The target is a DUF4102 domain-containing protein from Alphaproteobacteria, possibly a single domain of it. Its site for the antibody Fv described here combines one face of a helix with neighbouring strands and a short loop.

Target sequence: MNRQFEIVGKSGARYRYTALEEDRFLPPAGANFVIARLTKEGPTVVYAGETDNLANQTWRKTLEKARETYRDAAVLTRLNVTRAVREAERVDLVAQHQPPLNG

Starting Fv: VH: QVQLVQSGAEVKKPGASVKVSCKAFGYTFTDSDIHWVRQAPGQGLEWVGWIDPNSGDTRYAQKFQGRVTMTRDTSISTAYMELSRLRSDDTAVYYCARTYVEMISGLDSWGQGTMVTVSS VL: DIQMTQSPSSVSASVGDRVTIACQASQYISIFVNWYQQRPGKAPQLLIYAASILESGVPSRFSGSGSGTDFTLTINSLQPEDFATYYCQQFDDFPNTFGGGTKLEIK

The predicted pose of the binder on its target:
Amino acid sequence: MNRQFEIVGKSGARYRYTALEEDRFLPPAGANFVIARLTKEGPTVVYAGETDNLANQTWRKTLEKARETYRDAAVLTRLNVTRAVREAERVDLVAQHQPPLNG
Amino acid sequence: QVQLVQSGAEVKKPGASVKVSCKAFGYTFTDSDIHWVRQAPGQGLEWVGWIDPNSGDTRYAQKFQGRVTMTRDTSISTAYMELSRLRSDDTAVYYCARTYVEMISGLDSWGQGTMVTVSS
Amino acid sequence: DIQMTQSPSSVSASVGDRVTIACQASQYISIFVNWYQQRPGKAPQLLIYAASILESGVPSRFSGSGSGTDFTLTINSLQPEDFATYYCQQFDDFPNTFGGGTKLEIK
């Protein structure tokens, strides 16, 4: 089941993110990702990141760190092939949500 | 392909109202926000307000609060700006422009502009 | 409201020149700045959004930079079609205010 969530940036943009299930295929493509707690009010963003290759699973160490405090933390992904746009979206989310793990 | 087409020029007297339309083509109307921006002759760009076509929510620059109303009719993909109690310094070209909401963006499509002239 | 102070108000340059236009915000606005080109009698056109991202179809001689309060638009190797008025706009908060404009004229 691919649950989708809308995460809003400081700009007002409404980004569509998909929860990452353990068995889901990870394409070797650029993506934004968030680590979030999935609550009944929606996702609470703990970390916002990007990668040029989602298959490399660069988010995994950050997820482990997040789960030290938030046992229920999950990864949500959004494919996005353009590095400049991935970085702008990450900044947009950090500005809005001030995730604790983005420092 | 994306196109915003505005209603024609208007000549008004002080104290009157004007309603400018902006019809959208080539995209799903509710996938973008609409901004209204004006430009007095020989002057720069001035932001007037914003509307979310899904909810109908609006925000207006403070100087227009109480005189401007922005609406839309999603069935015909059209946004409207109505400005009341017109004064001579409301003489300007009024633009509608859109921002795509599913990613960070700017005002990537503009209408051709509607000249509103307020004179006695 | 956030004020966007744009400088210079006008600049004269020749084809082939490099021109830099500055925009300063009255408070921290991260990357939330757009740049527009307006030719006489025409609607503005988006050049750059989010401070540095080139809009589709915009020539690579245009570039944007900056974060926080200070932003620049750079035009490398000016072409005849680049003589126009340029505006910055912040979108960090409503109202989404514009700079006062920079008129780029043929020398």

Every structure and effect reported here rests on computational prediction rather than measurement. Numbering is sequential along each chain, and each trial is compared with the parent, the best design up to that point.

Trial 1, light-chain F32Y, ranks far lower than the starting design. Light-chain Phe32, in CDR-L1, lies between target loop residues Lys10 and Ser11 and helix residues Asp92 and Ala95. The variant cannot be placed reliably on the target, perhaps because this niche has no room for a hydroxyl.

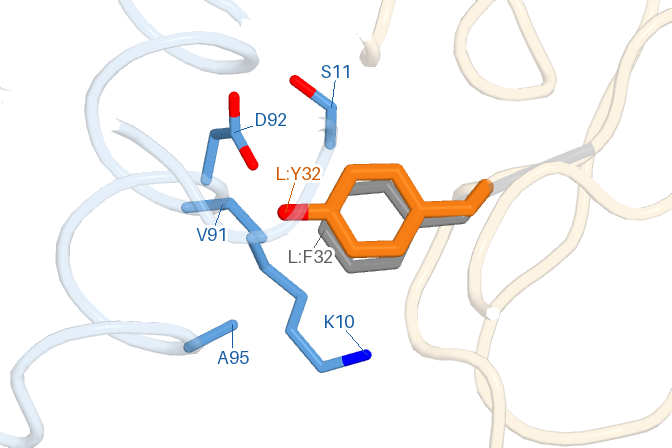
Light-chain F32Y is overlaid on the parent's pose, with the old side chain gray, the new one orange, and target Lys10, Ser11, Asp92 and Ala95 blue. Here and below, any dashes link polar atoms that lie close in one sampled model; the discussion ignores those that don't recur across predictions.

Trial 2 pairs heavy-chain I104P with light-chain D92Y, and computed binding goes down sharply. In the parent, heavy-chain Ile104 (CDR-H3) rests against target Ser11, Ala88 and Asp92, while light-chain Asp92 (CDR-L3) holds target Lys10 through a salt bridge and a backbone hydrogen bond. No dependable pose emerges. Proline could distort CDR-H3, but this trial alone cannot separate the mutations.

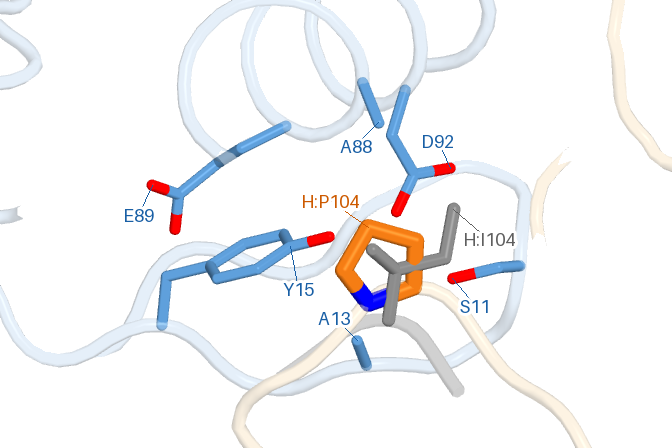
Heavy-chain I104P is shown with target Ser11, Ala88, Glu89 and Asp92.

In trial 3, heavy-chain D52H with light-chain I31T greatly underperforms in silico. Heavy-chain Asp52 (CDR-H2) forms a salt bridge with target Arg14, and light-chain Ile31 (CDR-L1) covers target Ala88 and Val91. The variant, whose placement is uncertain, gives up both a charge and some nonpolar surface, and either might matter.

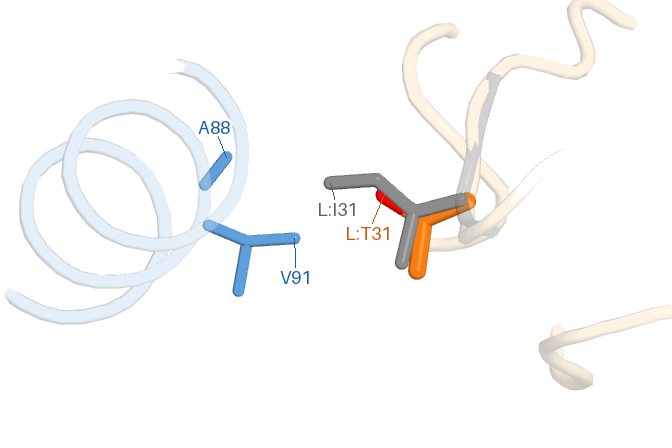
Light-chain I31T is overlaid on the parent's pose beside target Ala88 and Val91.

Heavy-chain E102Q, in trial 4, ranks about level with the parent and is not kept. The neutral amide in CDR-H3 loses the salt bridge to target Arg16 but preserves the backbone hydrogen bond to target Arg78, suggesting that the charge contributes little.

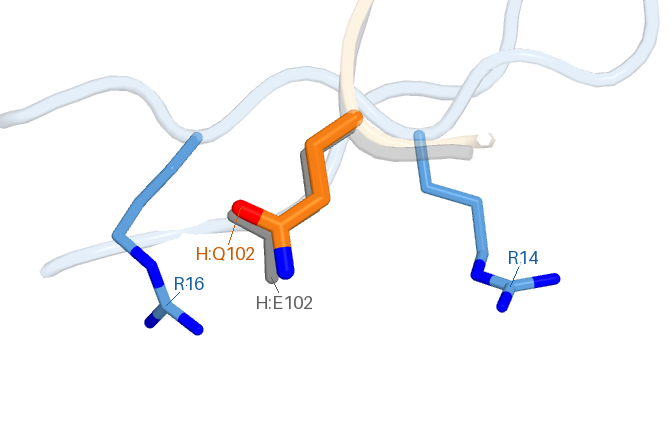
Heavy-chain E102Q is shown with target Arg14 and Arg16.

With light-chain F32I in trial 5, computed binding falls steeply. No convincing pose replaces the one in which phenylalanine spans the target's loop and helix. Isoleucine is also hydrophobic, so the ring's reach and flat shape probably matter.

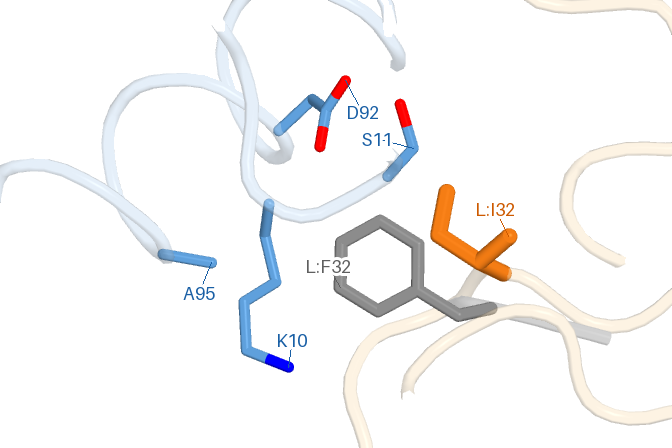
Light-chain F32I is overlaid on the parent's pose among target Lys10, Ser11, Asp92 and Ala95.

Trial 6 combines heavy-chain D52Y and light-chain F32M and ranks far lower. The first removes the charge paired with target Arg14, and the second puts a flexible chain in place of the ring between loop and helix. The complex is poorly defined, as after the other light-chain Phe32 substitutions, although the heavy-chain mutation may contribute.

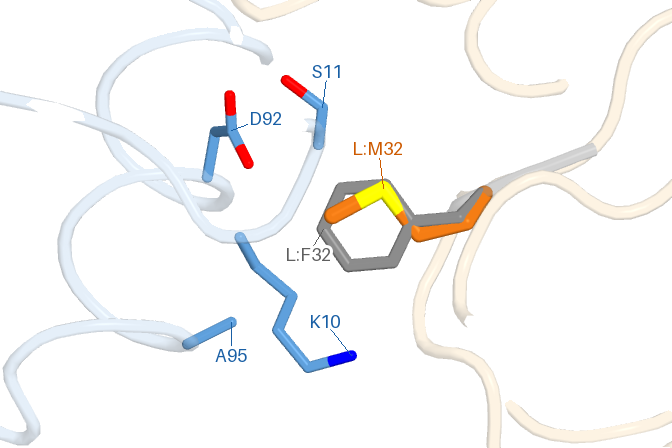
Light-chain F32M is overlaid on the parent's pose among target Lys10, Ser11, Asp92 and Ala95.

Light-chain I53D and F91W, together in trial 7, underperform in silico by a wide margin. In the parent, light-chain Ile53 (CDR-L2) meets target Ala84 and Val85, and light-chain Phe91 (CDR-L3) leans on target Ser11. A carboxylate on a nonpolar patch or an oversized ring could explain why the variant finds no reliable position.

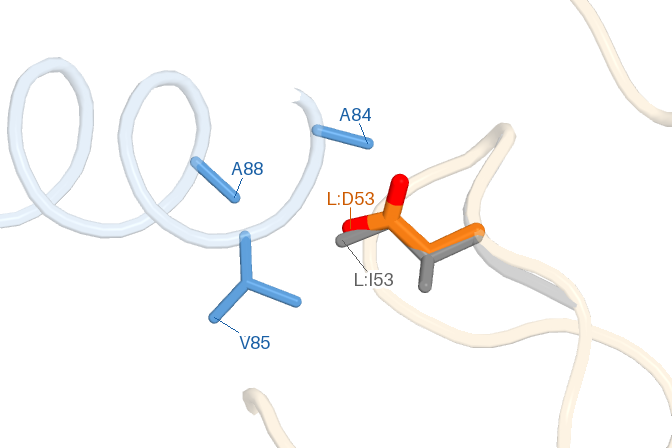
Light-chain I53D is overlaid on the parent's pose near target Ala84, Val85 and Ala88.

Trial 8 introduces heavy-chain I104S and light-chain I53R, and computed binding drops far below the parent's. Two isoleucines that lie against the target helix become polar, one small and one charged, and the pose becomes uncertain. Lost hydrophobic packing is a plausible cause, though it cannot be assigned to either position.

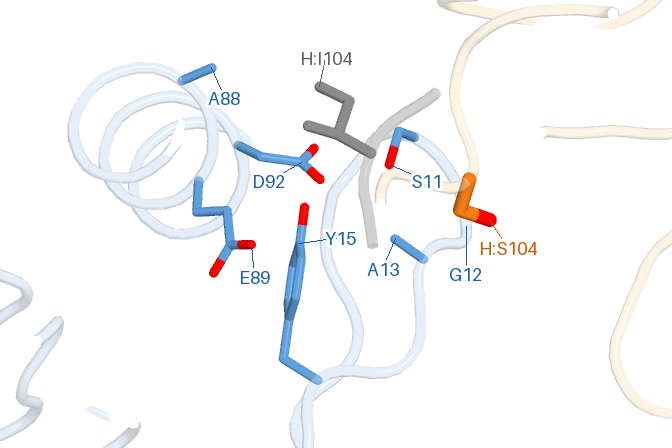
Heavy-chain I104S is overlaid on the parent's pose near target Ser11, Ala88, Glu89 and Asp92.

Trial 9, light-chain D92Y alone, outperforms the parent in silico and is carried forward. Tyrosine keeps the backbone hydrogen bond to target Lys10 and trades the salt bridge for packing, presumably along the lysine's hydrocarbon stem. Elsewhere, heavy-chain Glu102 loses its salt bridge to target Arg16. This result points to the proline as the likely liability in trial 2.

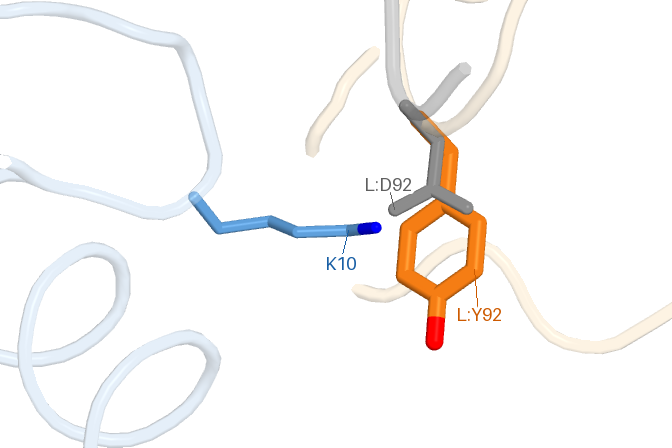
Light-chain D92Y is shown with target Lys10.

In trial 10, heavy-chain D52A with T99Q ranks higher, and both mutations enter the parent. Heavy-chain Ala52 gives up the salt bridge to target Arg14 and makes no lasting contact. Heavy-chain Gln99 (CDR-H3) just grazes target Ser11, whereas threonine had no consistent partner. These contacts do not explain the gain, but the salt bridge appears dispensable.

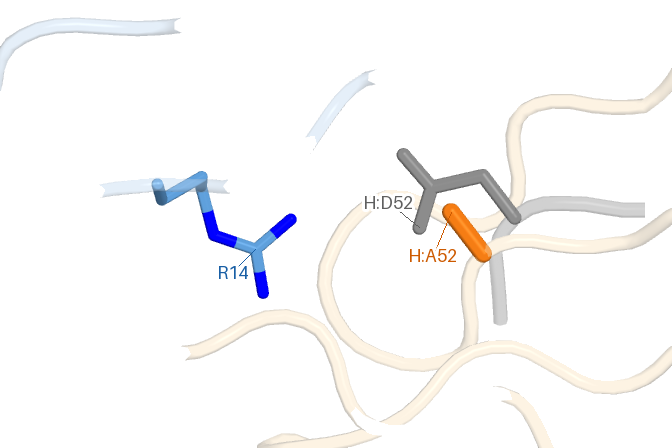
Heavy-chain D52A is shown with target Arg14.

Trial 11 repeats light-chain F32Y on this parent, and it again ranks far lower. Phenylalanine still contacts target Lys10, Ser11, Asp92 and Ala95, while tyrosine yields no trustworthy pose. The intervening mutations apparently do nothing to accommodate the hydroxyl.

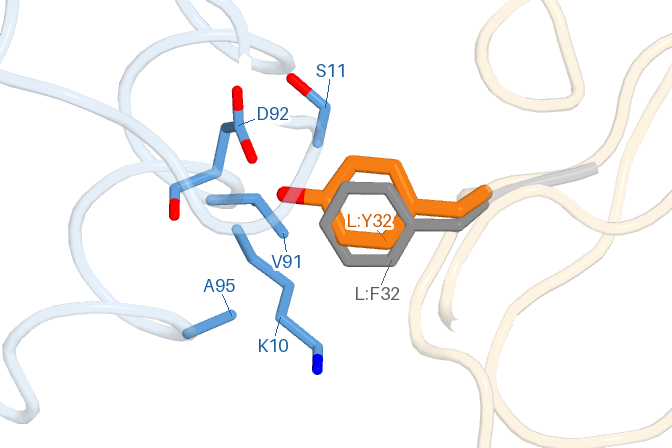
Light-chain F32Y is overlaid on the parent's pose among target Lys10, Ser11, Val91, Asp92 and Ala95.

Light-chain Y92F, in trial 12, leaves computed binding essentially unchanged, and the parent stands. Phenylalanine retains both the packing and the backbone hydrogen bond at target Lys10, so the hydroxyl seems unnecessary here. Heavy-chain Ile104 adds packing and a backbone hydrogen bond with target Glu89, without evident benefit.

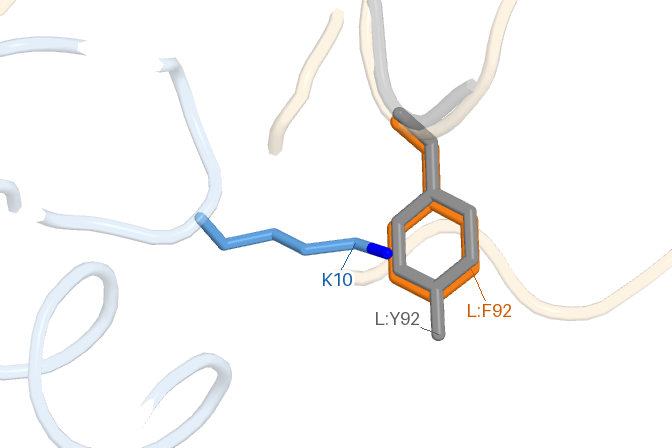
Light-chain Y92F is shown with target Lys10.

Trial 13, heavy-chain V101I with light-chain F32W, strongly underperforms in silico. In the parent, heavy-chain Val101 (CDR-H3) lies against target Arg14, and their backbones share a hydrogen bond. The variant has no well-defined pose. Both side chains grow, and tryptophan may overfill the niche between the target's loop and helix.

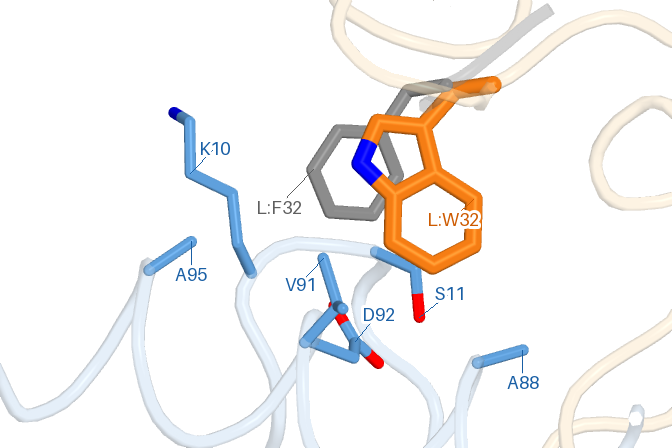
Light-chain F32W is shown with target Lys10, Ser11, Asp92 and Ala95.

Trial 14 joins heavy-chain E102Q to light-chain Y92F and ranks about the same, so neither is adopted. The salt bridge to target Arg16, present again in this parent, disappears, while the contacts with target Arg78 and Lys10 persist. Heavy-chain Asp33 gains a salt bridge to target Arg14, and heavy-chain Ile104 engages target Glu89 as in trial 12. Both conservative mutations seem to preserve what matters.

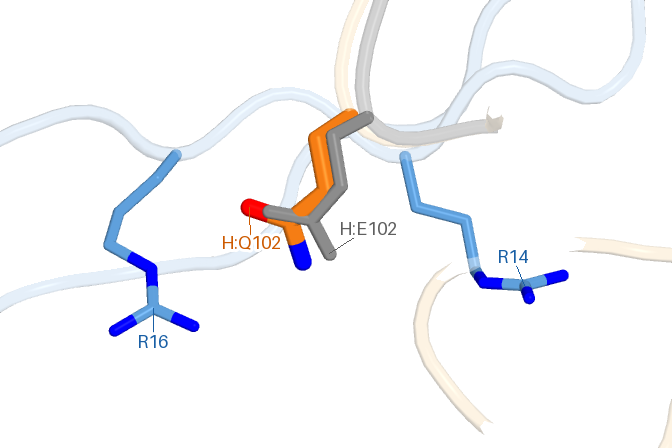
Heavy-chain E102Q is shown beside target Arg14 and Arg16.

In trial 15, heavy-chain V101I alone is on a par with the parent, which is retained. Isoleucine loses the packing against target Arg14 but keeps the hydrogen bond between backbones, probably the more important contact. This tolerance implicates the tryptophan in trial 13.

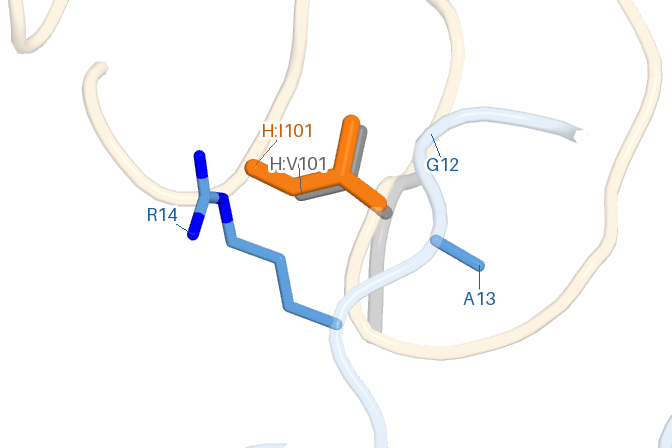
Heavy-chain V101I is shown with target Gly12, Ala13 and Arg14.

With heavy-chain D33Y in trial 16, computed binding goes up, giving a new parent. The CDR-H1 aspartate only brushes target Arg14, whereas tyrosine lies on target Gly12 and hydrogen-bonds to its backbone. Glycine leaves the main chain accessible, which may suit a flat ring with a polar tip. Hydrogen bonds also appear from heavy-chain Asn54 to target Arg14 and from heavy-chain Gln99 to the target Ser11 backbone, along with a backbone hydrogen bond between heavy-chain Ile104 and target Glu89. Heavy-chain Ile104 and light-chain Phe32 both lose contact with target Ser11.

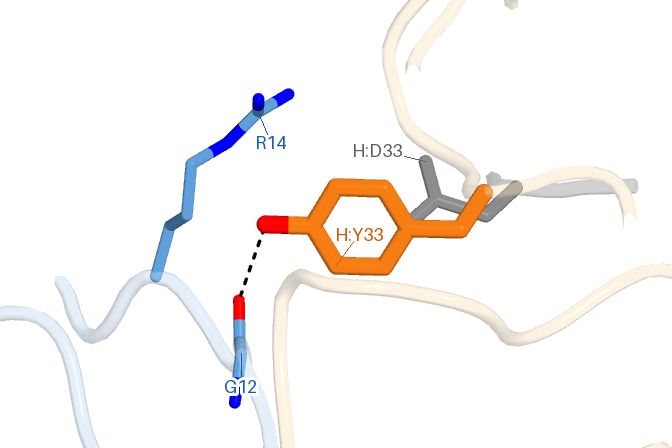
Heavy-chain D33Y is shown with target Gly12 and Arg14.

Trial 17, heavy-chain D31Y with I104Q, ranks lower and is set aside. Heavy-chain position 31 (CDR-H1) makes no persistent contact in either form. Heavy-chain Gln104 keeps target Asp92 but loses Ala88 and Glu89, including the backbone hydrogen bond, which makes it the likelier, though unproven, cause. Contact with target Ser11 also shifts from light-chain Phe91 to light-chain Phe32.

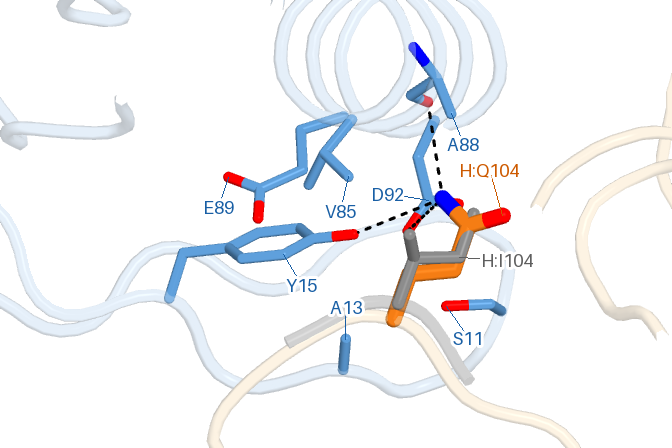
Heavy-chain I104Q is shown with target Ser11, Ala88, Glu89 and Asp92.

The best design overall is that of trial 16, which carries heavy-chain D33Y, D52A and T99Q and light-chain D92Y. It ranks far higher than the start, and its interface is predicted with confidence.

Final Fv: VH: QVQLVQSGAEVKKPGASVKVSCKAFGYTFTDSYIHWVRQAPGQGLEWVGWIAPNSGDTRYAQKFQGRVTMTRDTSISTAYMELSRLRSDDTAVYYCARQYVEMISGLDSWGQGTMVTVSS VL: DIQMTQSPSSVSASVGDRVTIACQASQYISIFVNWYQQRPGKAPQLLIYAASILESGVPSRFSGSGSGTDFTLTINSLQPEDFATYYCQQFYDFPNTFGGGTKLEIK

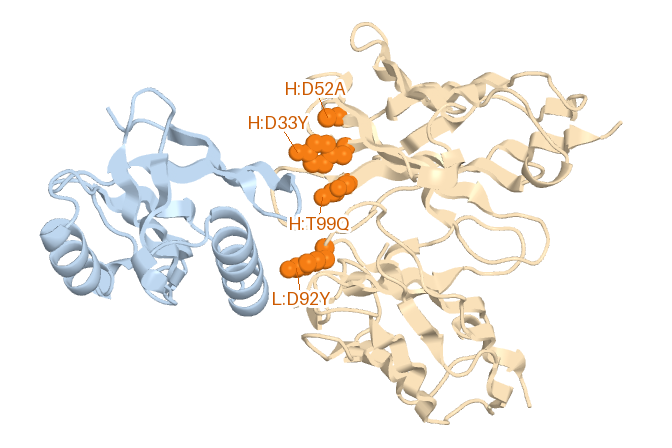
The final complex is shown with the target pale blue, the Fv pale orange, and side chains that differ from the start as orange spheres.

Against this target, the predictions favor hydrophobic coverage of the helix, supplied by light-chain Ile31, Phe32 and Ile53 and heavy-chain Ile104. The case is firmest for light-chain Phe32, where every variant with a replacement ranks far lower, while the evidence for the isoleucines comes only from paired mutations. Along the target's loop and strand, they favor tyrosine or phenylalanine at light-chain position 92 against target Lys10, which also pairs with light-chain Asp93, and tyrosine at heavy-chain position 33 over target Gly12. Heavy-chain Ala52 and Gln99 are favored as a pair, with Gln99 joining light-chain Phe91 at target Ser11. Heavy-chain positions 101 and 102 supply backbone hydrogen bonds to target Arg14 and Arg78 and tolerate conservative substitution. The starting salt bridges appear expendable, whereas the predictions argue against altering light-chain Phe32, placing proline at heavy-chain position 104, or exchanging the helix-facing isoleucines for polar or charged side chains.